Designing a nanobody against PaaJ

A tryptophan in a loop of the phenylacetic acid degradation protein PaaJ, together with leucine, isoleucine and proline neighbours, forms a hydrophobic patch at the site studied here. The rest of the site includes strands that mix charged, polar and aromatic side chains.

The PaaJ target sequence: MTDTQSNQPALAQIWEWLDAVPDPEIPVISLVDLGIVRNVEWGDDRLIVTLTPTYSGCPATSVIRLDVETALAAHGIERVEIKTQIAPPWTTDWLSDKGRARLEEYGIAPPSPAGGPDHCPRCGSPDVTRVSQFGSTPCKAHWRCTSCLEPFDYFKCI

The starting binder, a nanobody (VHH): QWQLVESGGGLVQAGGSLRLSCTASGFTGIIRSMGWYRQTAGNEREWVALIDDDLDTEYADSVKGRFTISRDNAKNTVYLQMNSLKPEDTAVYYCTASVEFAFGFSARYWGQGTPVTVSS

Predicted structure:
């Protein structure tokens, strides 16, 4: 049994430090606000950080691990184990309210449900139509607002 | 920081041609589509042409047969060849890019615009 618990930073402090780590692709939102950080806990001799992957085999996952390790090392935490939570998969329900507000402020749309876009992302009109067939990418379709005539892409990657 | 840098606008006589270009740089996501819009004074912005990363193209009816969009994916550059120009084509032409991020997040970005004037 270790009696050094009082020398370990509180988990609330660890969460605050991780909240300063931006997503490498969407740097206006933190890994915490995006819902990538699933859990933080002290083990016997190391901090354990649980992350959800962004994609299977995605290079950004390696960057995220490095950024987390770097941020924690900068605060004196050098013994870190990073676990990957493959299930359940990431969901938009894990976005924080702060994260949602930041994404909206910067015009970044979350992934839409499988049923297609409900509204034009520019003018808010519900009068949208599919302009063309899917490109060669299975998660892409081209749409157009029939009110402001703005084309927009609808992306859902699995 | 991301940029969309347009060039090629100017003054041209009716029946003439211009070639616009726009280079994208500094984006952290994947540029899935690029395209052109235009805007005349007192009017809403009008879609002109779109090209995706598979080089599939779409055009507004008003420019079909006269305008050709193309893309160099290696340079993240889109081109608009505008032939048989009419005074009605006079507008500020805006480059646009649609970018996809992790988990399917997306955003659309706009250039500052390049003016085109077609004199009769």
């Amino acid at each position: 049994m270790t009696d050094t618990q009082s020398n370990q930073p509180a988990l609330a402090q660890i969460w605050e430090w991780l909240d300063a780590v931006p997503d490498p692709e969407i740097p206006v939102i933190s890994l915490v606000d995006l819902g990538i950080v699933r859990n933080v806990e002290w083990g016997d001799d190391r901090l354990i950080v649980t992350l959800t992957p962004t994609y299977s085999g995605c290079p950004a996952t390696s960057v995220i691990r490095l950024d987390v390790e770097t941020a924690l090392a900068a605060h004196g935490i050098e013994r870190v184990e990073i676990k990957t939570q493959i299930a359940p998969p990431w969901t938009t329900d894990w976005l924080s309210d702060k994260g949602r507000a930041r994404l909206e402020e910067y015009g970044i749309a979350p992934p839409s449900p499988a049923g297609g876009p409900d509204h034009c992302p520019r003018c808010g009109s519900p009068d949208v139509t599919r302009v063309s067939q899917f490109g060669s990418t299975p998660c892409k379709a081209h749409w157009r607002c029939t009110s402001c005539l703005e084309p927009f892409d609808y992306f859902k990657c699995i | 920081q991301w940029q969309l840098v347009e060039s090629g606008g100017g003054l041209v006589q009716a029946g003439g041609s211009l070639r616009l270009s726009c280079t994208a740089s500094g984006f952290t996501g994947i540029i899935r589509s690029m395209g052109w819009y235009r805007q005349t004074a007192g009017n809403e912005r009008e879609w002109v042409a779109l090209i995706d990363d598979d080089l599939d193209t779409e055009y507004a009816d008003s420019v079909k047969g006269r305008f050709t969009i193309s893309r160099d994916n290696a340079k993240n550059t889109v081109y608009l060849q505008m032939n048989s120009l009419k005074p009605e084509d006079t507008a500020v032409y805006y480059c646009t890019a649609s970018v996809e991020f992790a988990f399917g997040f997306s955003a659309r970005y706009w250039g500052q615009g390049t003016p085109v004037t077609v004199s009769s």

Every structure here is predicted, and every outcome comes from scoring a predicted interface, so nothing is measured. Numbering runs sequentially along each chain rather than by an antibody scheme. CDR1, CDR2 and CDR3 are the nanobody's variable loops, and the framework supports them. Each step makes one edit to the running best, which at first is the starting design.

Step 1. Binder E58, in CDR2, rests against target S132. What happens when E58->D keeps the charge but shortens the side chain? Result: The design scores above the start and becomes the running best. D58 still touches target S132 and now also forms a hydrogen bond with it. The shorter side chain probably holds the carboxylate at a better distance from the serine.

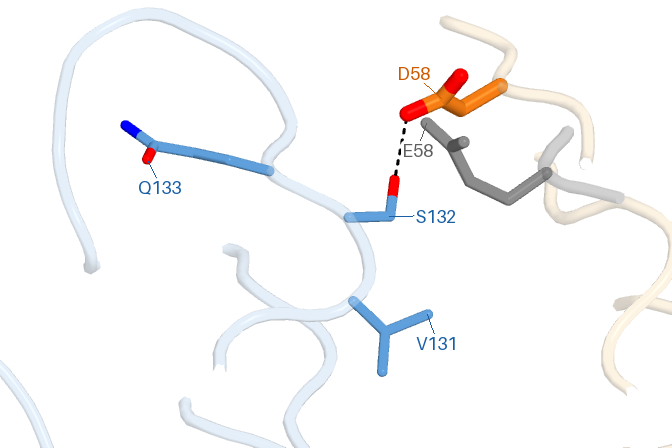
E58->D beside target V131, S132 and Q133, with the old side chain gray, the new one orange and the target's residues blue. Each close-up shows one of several predicted models, with close polar atoms joined by dashes; the discussion ignores those that don't recur across predictions.

Step 2. Binder G104, in CDR3, only grazes target A109, P110 and P111. How does G104->I, which adds a branched hydrophobic side chain, fare? Result: It scores below the running best and is dropped. I104 meets target T54, W90 and P111, but binder F103 loses T54 and W90, and binder F101 loses target E25. The added bulk seems to displace a neighbour from surface it already covers.

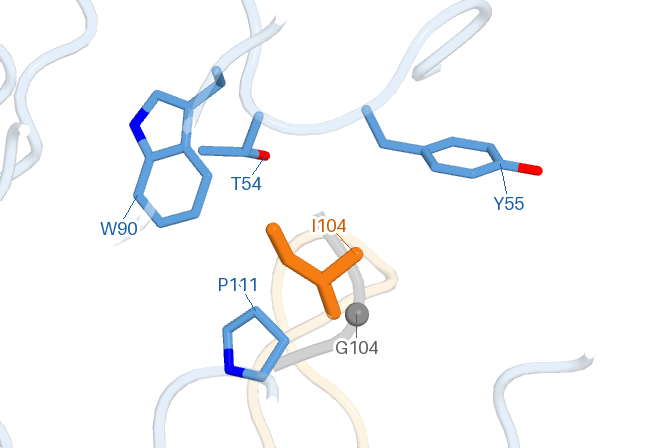
G104->I with target T54, Y55, W90 and P111.

Step 3. The ring of binder F101, in CDR3, lies against target E25 and I26. What does F101->I do by making it smaller and aliphatic? Result: The edit is predicted to be very harmful, so F101 stays. The binder has no reliable placement, which leaves no new contacts to interpret. Hydrophobic character alone appears insufficient here.

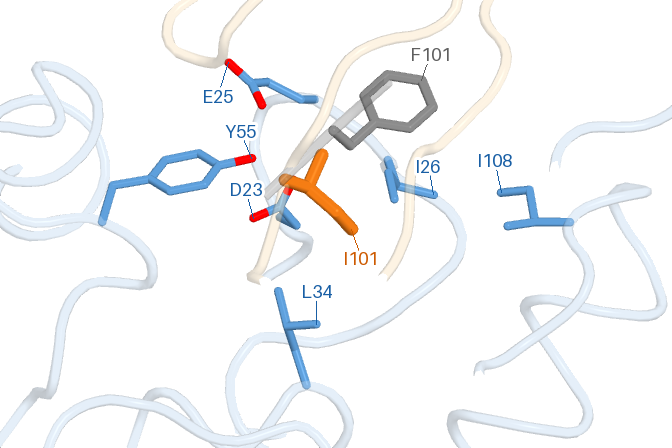
F101->I among target residues including E25, I26 and I108.

Step 4. Binder S106, in CDR3, shares a backbone-to-backbone hydrogen bond with target A109. Does removing its side chain through S106->G matter? Result: The variant scores far below the running best and is discarded. Its position on the target is uncertain. Glycine can make the same backbone bond, so that contact does not explain the drop, but extra flexibility may unsettle the loop.

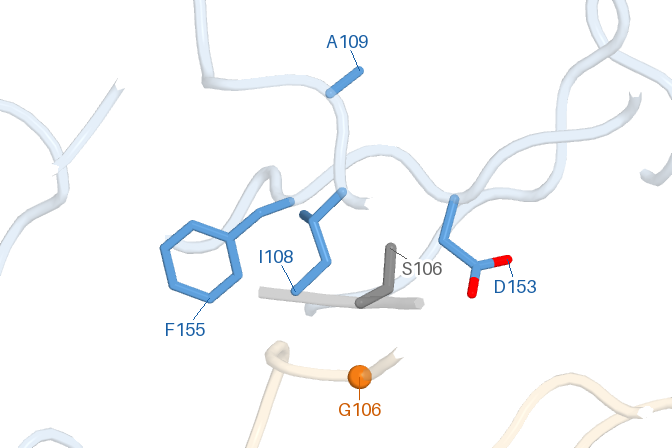
S106->G with target I108, A109, D153 and F155.

Step 5. Binder S98, in CDR3, hydrogen-bonds to target D153 and sits against both D153 and F155. What comes of S98->R, which puts a positive charge near that acid? Result: The edit is predicted to be harmful and is not kept. R98 makes no salt bridge with target D153 and only brushes F155. Binder R32, W47 and L50 also lose contact with target F155, V131 and H142, respectively. Arginine is probably too long for the space and shifts the binder away from the strands.

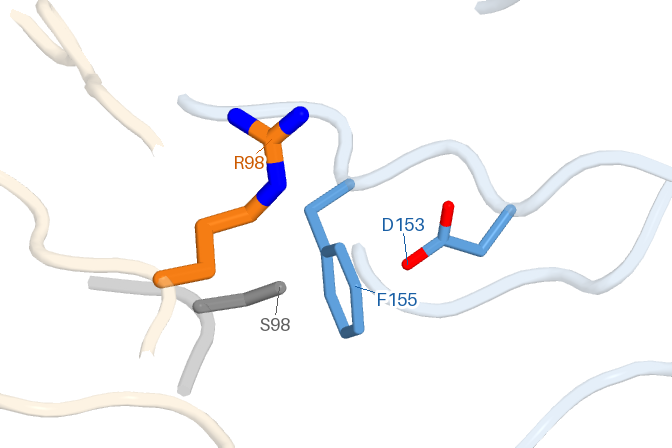
S98->R beside target D153 and F155.

Step 6. Binder F105, in CDR3, nestles among target I26, L34, W90, L95, L103, I108, P110 and P111. How does this hydrophobic pocket take F105->I? Result: The design scores far below the running best, and F105 remains. No dependable arrangement of the complex emerges. A likely reason is that isoleucine cannot fill the space that the phenyl ring occupies.

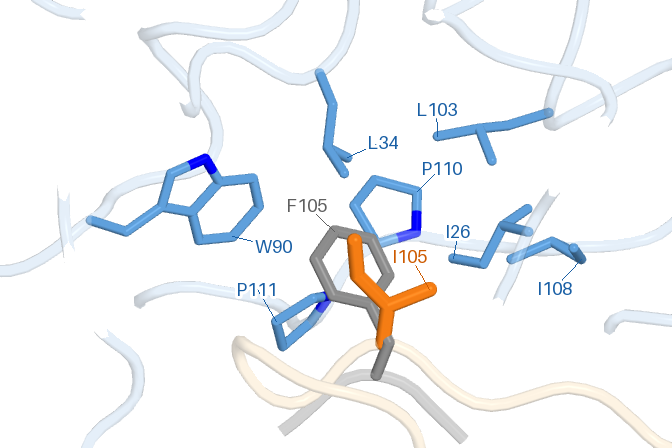
F105->I amid target residues including I26, L34, W90 and L103.

Step 7. Binder F105 still occupies the pocket around target W90. What if F105->D puts a short acid there? Result: This edit is predicted to be strongly harmful and is rejected. The binder cannot be placed with confidence. Aspartate would leave much of the pocket empty and bury a charge among nonpolar groups, and both are probably costly.

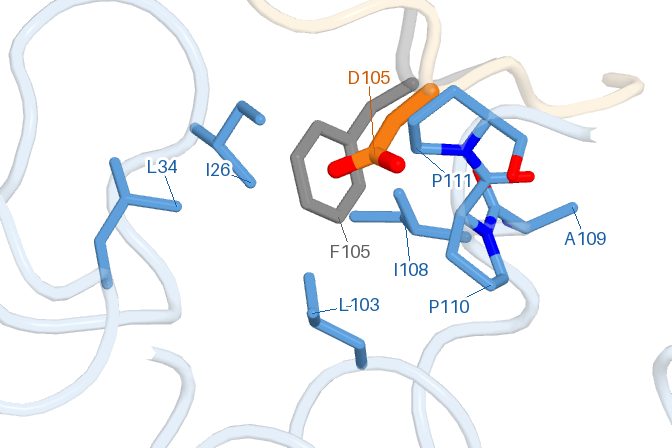
F105->D laid onto the earlier design's pose, with target residues including I26, L34, L103 and I108.

Step 8. Binder R108, in CDR3, touches target P151 and forms a salt bridge with target D153. How does trading charge for a ring, R108->F, turn out? Result: The edit is predicted to be helpful and joins D58 in the running best. F108 gives up the salt bridge but lies against target H142 as well as P151. In the binder's framework, the R45 backbone gains a hydrogen bond to target R144, and W110 gains one to target E150. A flat ring plausibly suits the histidine and proline surface and lets the framework settle closer.

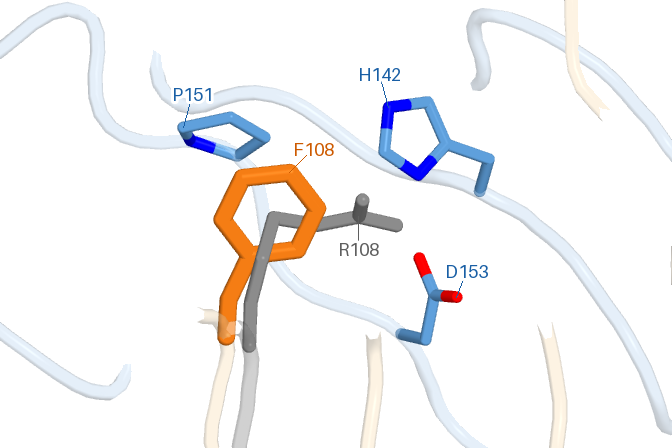
R108->F with target H142, P151 and D153.

Step 9. Binder A102, in CDR3, hydrogen-bonds to target E25 through its backbone. What follows when A102->H introduces a larger, polar side chain? Result: The design scores above the running best and replaces it. H102 keeps the backbone bond, adds a hydrogen bond to target D23, and fits against target D23, E25 and T54. Binder E100 loses its contact with target F155. Histidine seems to suit this acidic loop by offering both a hydrogen bond donor and more surface.

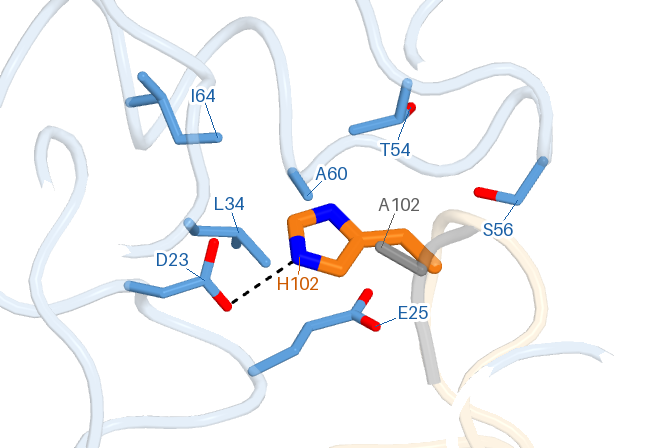
A102->H among target residues including D23, E25 and T54.

Step 10. Binder D54, in CDR2, forms a salt bridge with target K140. What is the effect of D54->N, which keeps the shape but removes the charge? Result: The design scores about level with the running best, which keeps D54. N54 has no consistent target contact, and binder S98 loses target F155. Binder D52 also pairs with target K140, which may make the bridge from D54 dispensable.

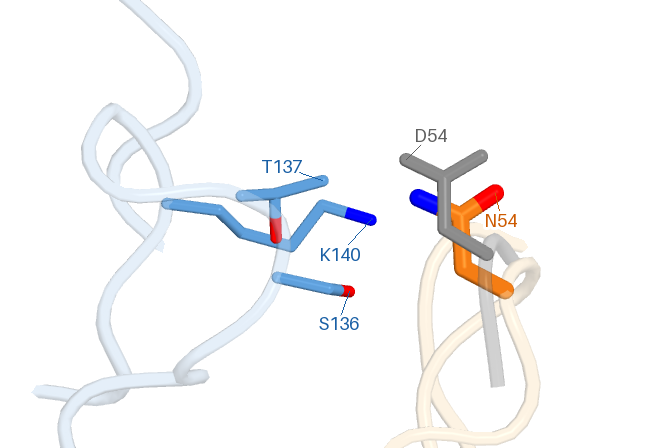
D54->N with target S136, T137 and K140.

Step 11. Binder T28, in CDR1, touches target E25 and hydrogen-bonds to its backbone. How does the bulkier T28->H compare? Result: The edit is predicted to be harmless but brings no gain, so T28 stays. H28 lacks the hydrogen bond and rests on target E25 and P27, while binder D56 loses target G135. The new contact may offset the losses, or these contacts may all count for little.

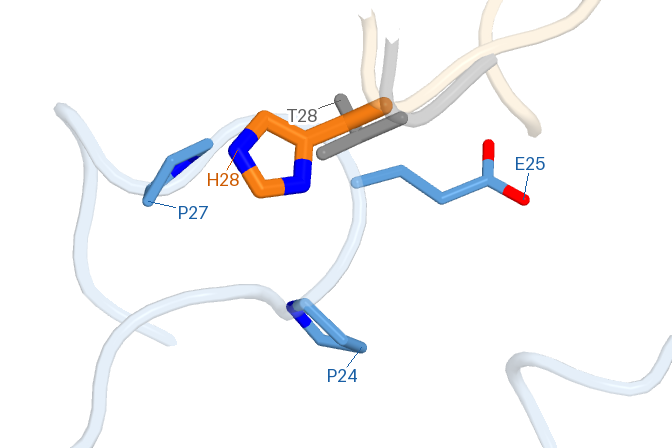
T28->H beside target P24, E25 and P27.

Step 12. With H102 and F108 now in the binder, its F105 has the same pocket contacts as in step 6. What does F105->I do in this setting? Result: It again scores far below the running best and is dropped. This time the contacts can be read: I105 reaches target I26 and W90 but loses L34, L95, L103, I108, P110 and P111. That supports the idea that the pocket needs a larger side chain to fill it.

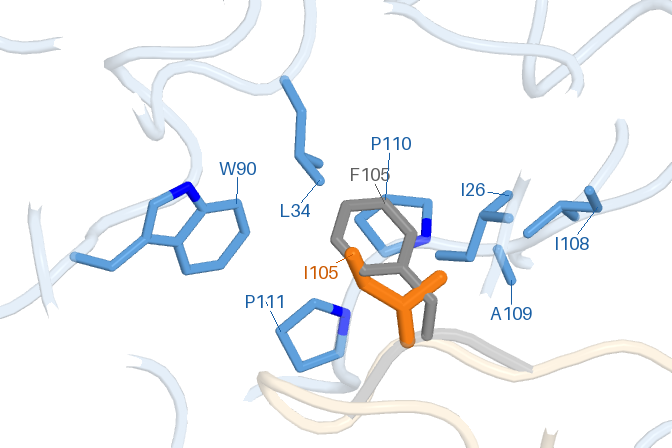
F105->I with target residues including I26, W90, I108 and P111.

Step 13. Binder F108 lies against target H142 and P151. What happens when F108->P substitutes a small ring tied to the backbone? Result: The edit is predicted to be harmful, and F108 is retained. P108 keeps target P151 but misses H142. Its shorter reach is the likely cause, although proline's restriction of the backbone may contribute.

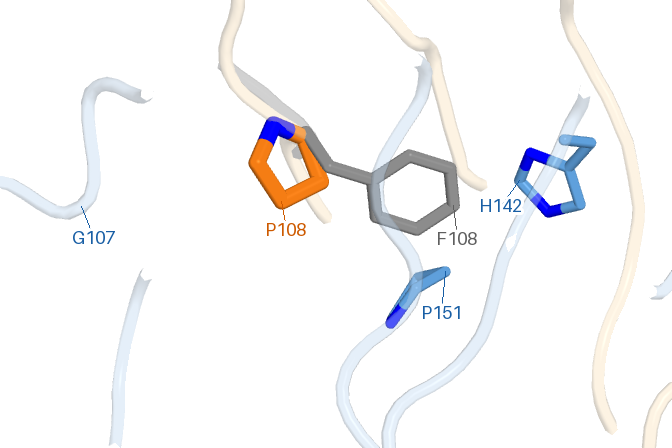
F108->P with target G107, H142 and P151.

Step 14. Binder F101 now touches target I108 as well as E25 and I26. How does the larger aromatic of F101->W fare? Result: The score is essentially unchanged, and the running best keeps F101. W101 holds the same neighbours and adds a hydrogen bond to the backbone of target E25, while binder S98 loses target F155. Either ring appears to cover this surface adequately.

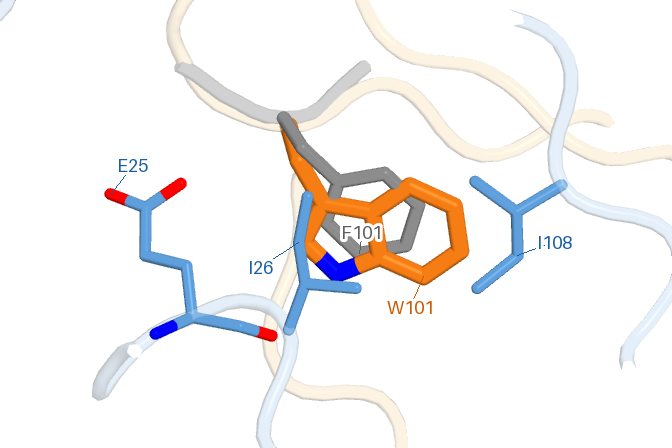
F101->W beside target E25, I26 and I108.

Step 15. Binder F101 still spans target E25, I26 and I108. What does F101->I do in the current running best? Result: The design scores far below it, and the edit is discarded. I101 keeps target E25 and I26, but both it and binder A107 lose target I108, and binder T28 loses its hydrogen bond. Gains elsewhere, including a bond from binder S106 to the backbone of target D153, do not compensate. Since phenylalanine and tryptophan both reach target I108, an aromatic ring's span is probably what matters.

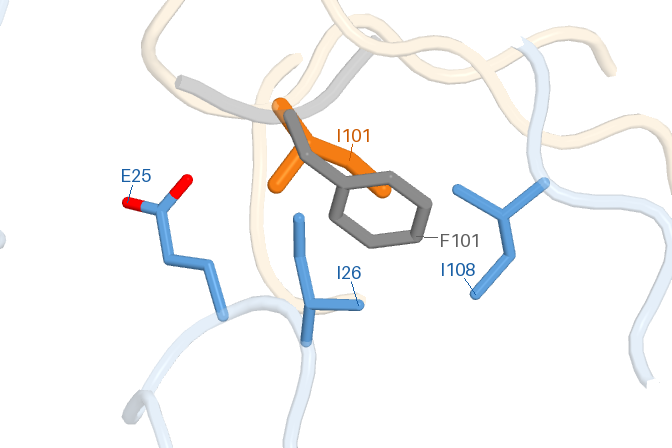
F101->I beside target E25, I26 and I108.

Step 16. Binder L50, in CDR2, contacts target F134 and H142. Does moving the side chain's branch point with L50->I make a difference? Result: The edit is predicted to be harmless, with no advantage, and is not carried forward. I50 touches the same target residues, binder D58 gains target F134, and binder S98 loses target F155. These rings seem to accept either aliphatic shape.

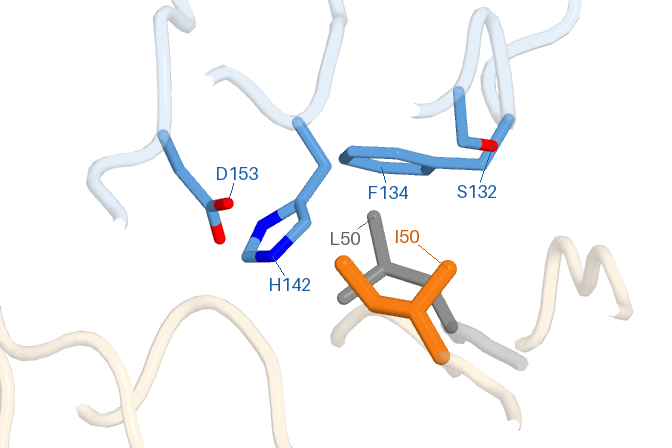
L50->I with target S132, F134, H142 and D153.

Step 17. Binder G104 makes only glancing contact with target A109, P110 and P111. What about G104->L, which branches farther from the backbone than isoleucine does? Result: The variant scores below the running best, so glycine stays. L104 reaches target T54, W90 and P111, and binder H102 and F105 gain contacts, but binder F103 loses target I36 and T54. As in step 2, the new side chain appears to compete with F103 for room.

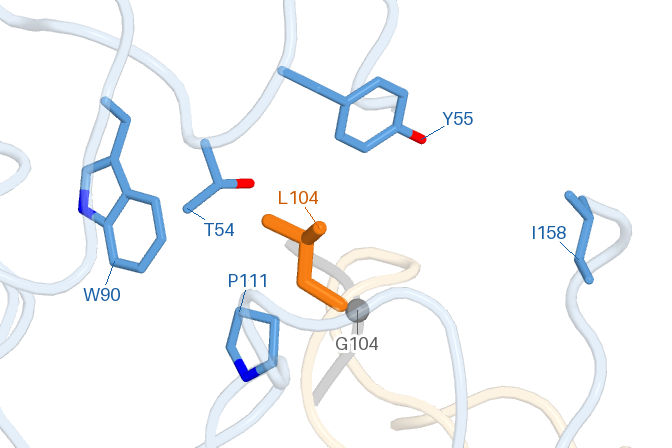
G104->L among target residues including T54, W90 and P111.

Step 18. Binder T28 rests on target E25 and hydrogen-bonds to its backbone. What does T28->I do by keeping the branch but giving up the hydroxyl? Result: The two designs score about the same, and the running best stands. I28 touches target E25 without the bond. Binder E100 and S106 gain target F155, while binder A107 loses target I108. Together with step 11, this suggests that the threonine's hydrogen bond contributes little.

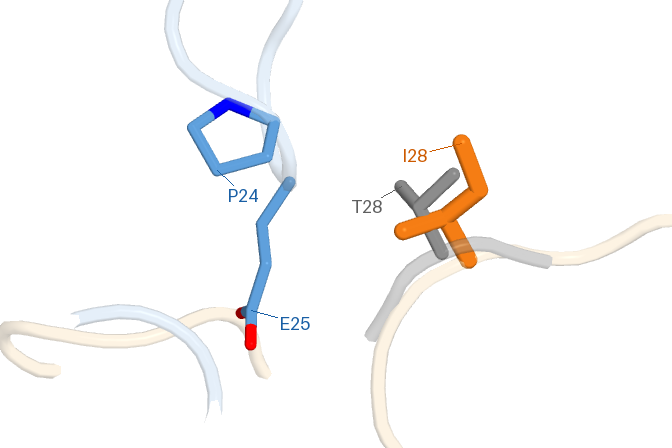
T28->I beside target P24 and E25.

The overall best design carries E58->D, R108->F and A102->H. It scores far above the start, and its interface is predicted with moderate confidence.

Its sequence: QWQLVESGGGLVQAGGSLRLSCTASGFTGIIRSMGWYRQTAGNEREWVALIDDDLDTDYADSVKGRFTISRDNAKNTVYLQMNSLKPEDTAVYYCTASVEFHFGFSAFYWGQGTPVTVSS

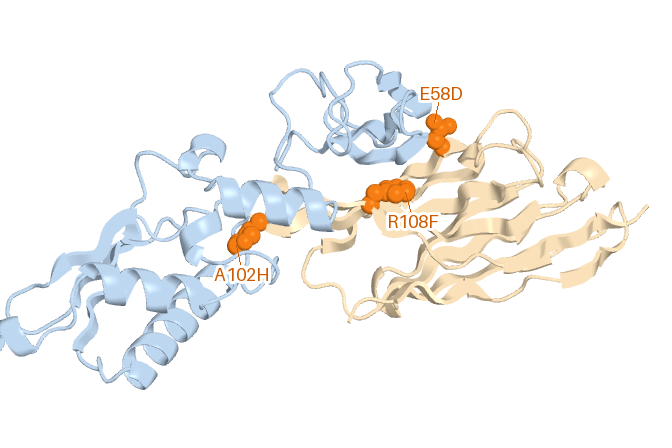
The whole final complex, with the target pale blue, the binder pale orange and the side chains changed by E58->D, A102->H and R108->F as orange spheres.

Against PaaJ, the predictions favor a CDR3 that brings aromatic rings to the target's hydrophobic surface. Binder F105 fills the pocket around target W90, and binder position 101 takes phenylalanine or tryptophan across target E25, I26 and I108. Binder F103 also has broad contacts there, though no edit tests it directly. Around these rings, the predictions favor glycine at binder position 104, serine at 106, and histidine at 102 facing target D23 and E25.

Along the target's strands, they favor phenylalanine at binder position 108 against target H142 and P151, a small polar serine at 98 beside target D153, and a short acid at 58 for target S132. Binder positions 28, 50 and 54 tolerate the substitutions tried. The edits to avoid most are those that remove the binder's ring at 101 or 105 or put glycine at 106. Aliphatic bulk at 104, arginine at 98 and proline at 108 are also predicted to be harmful.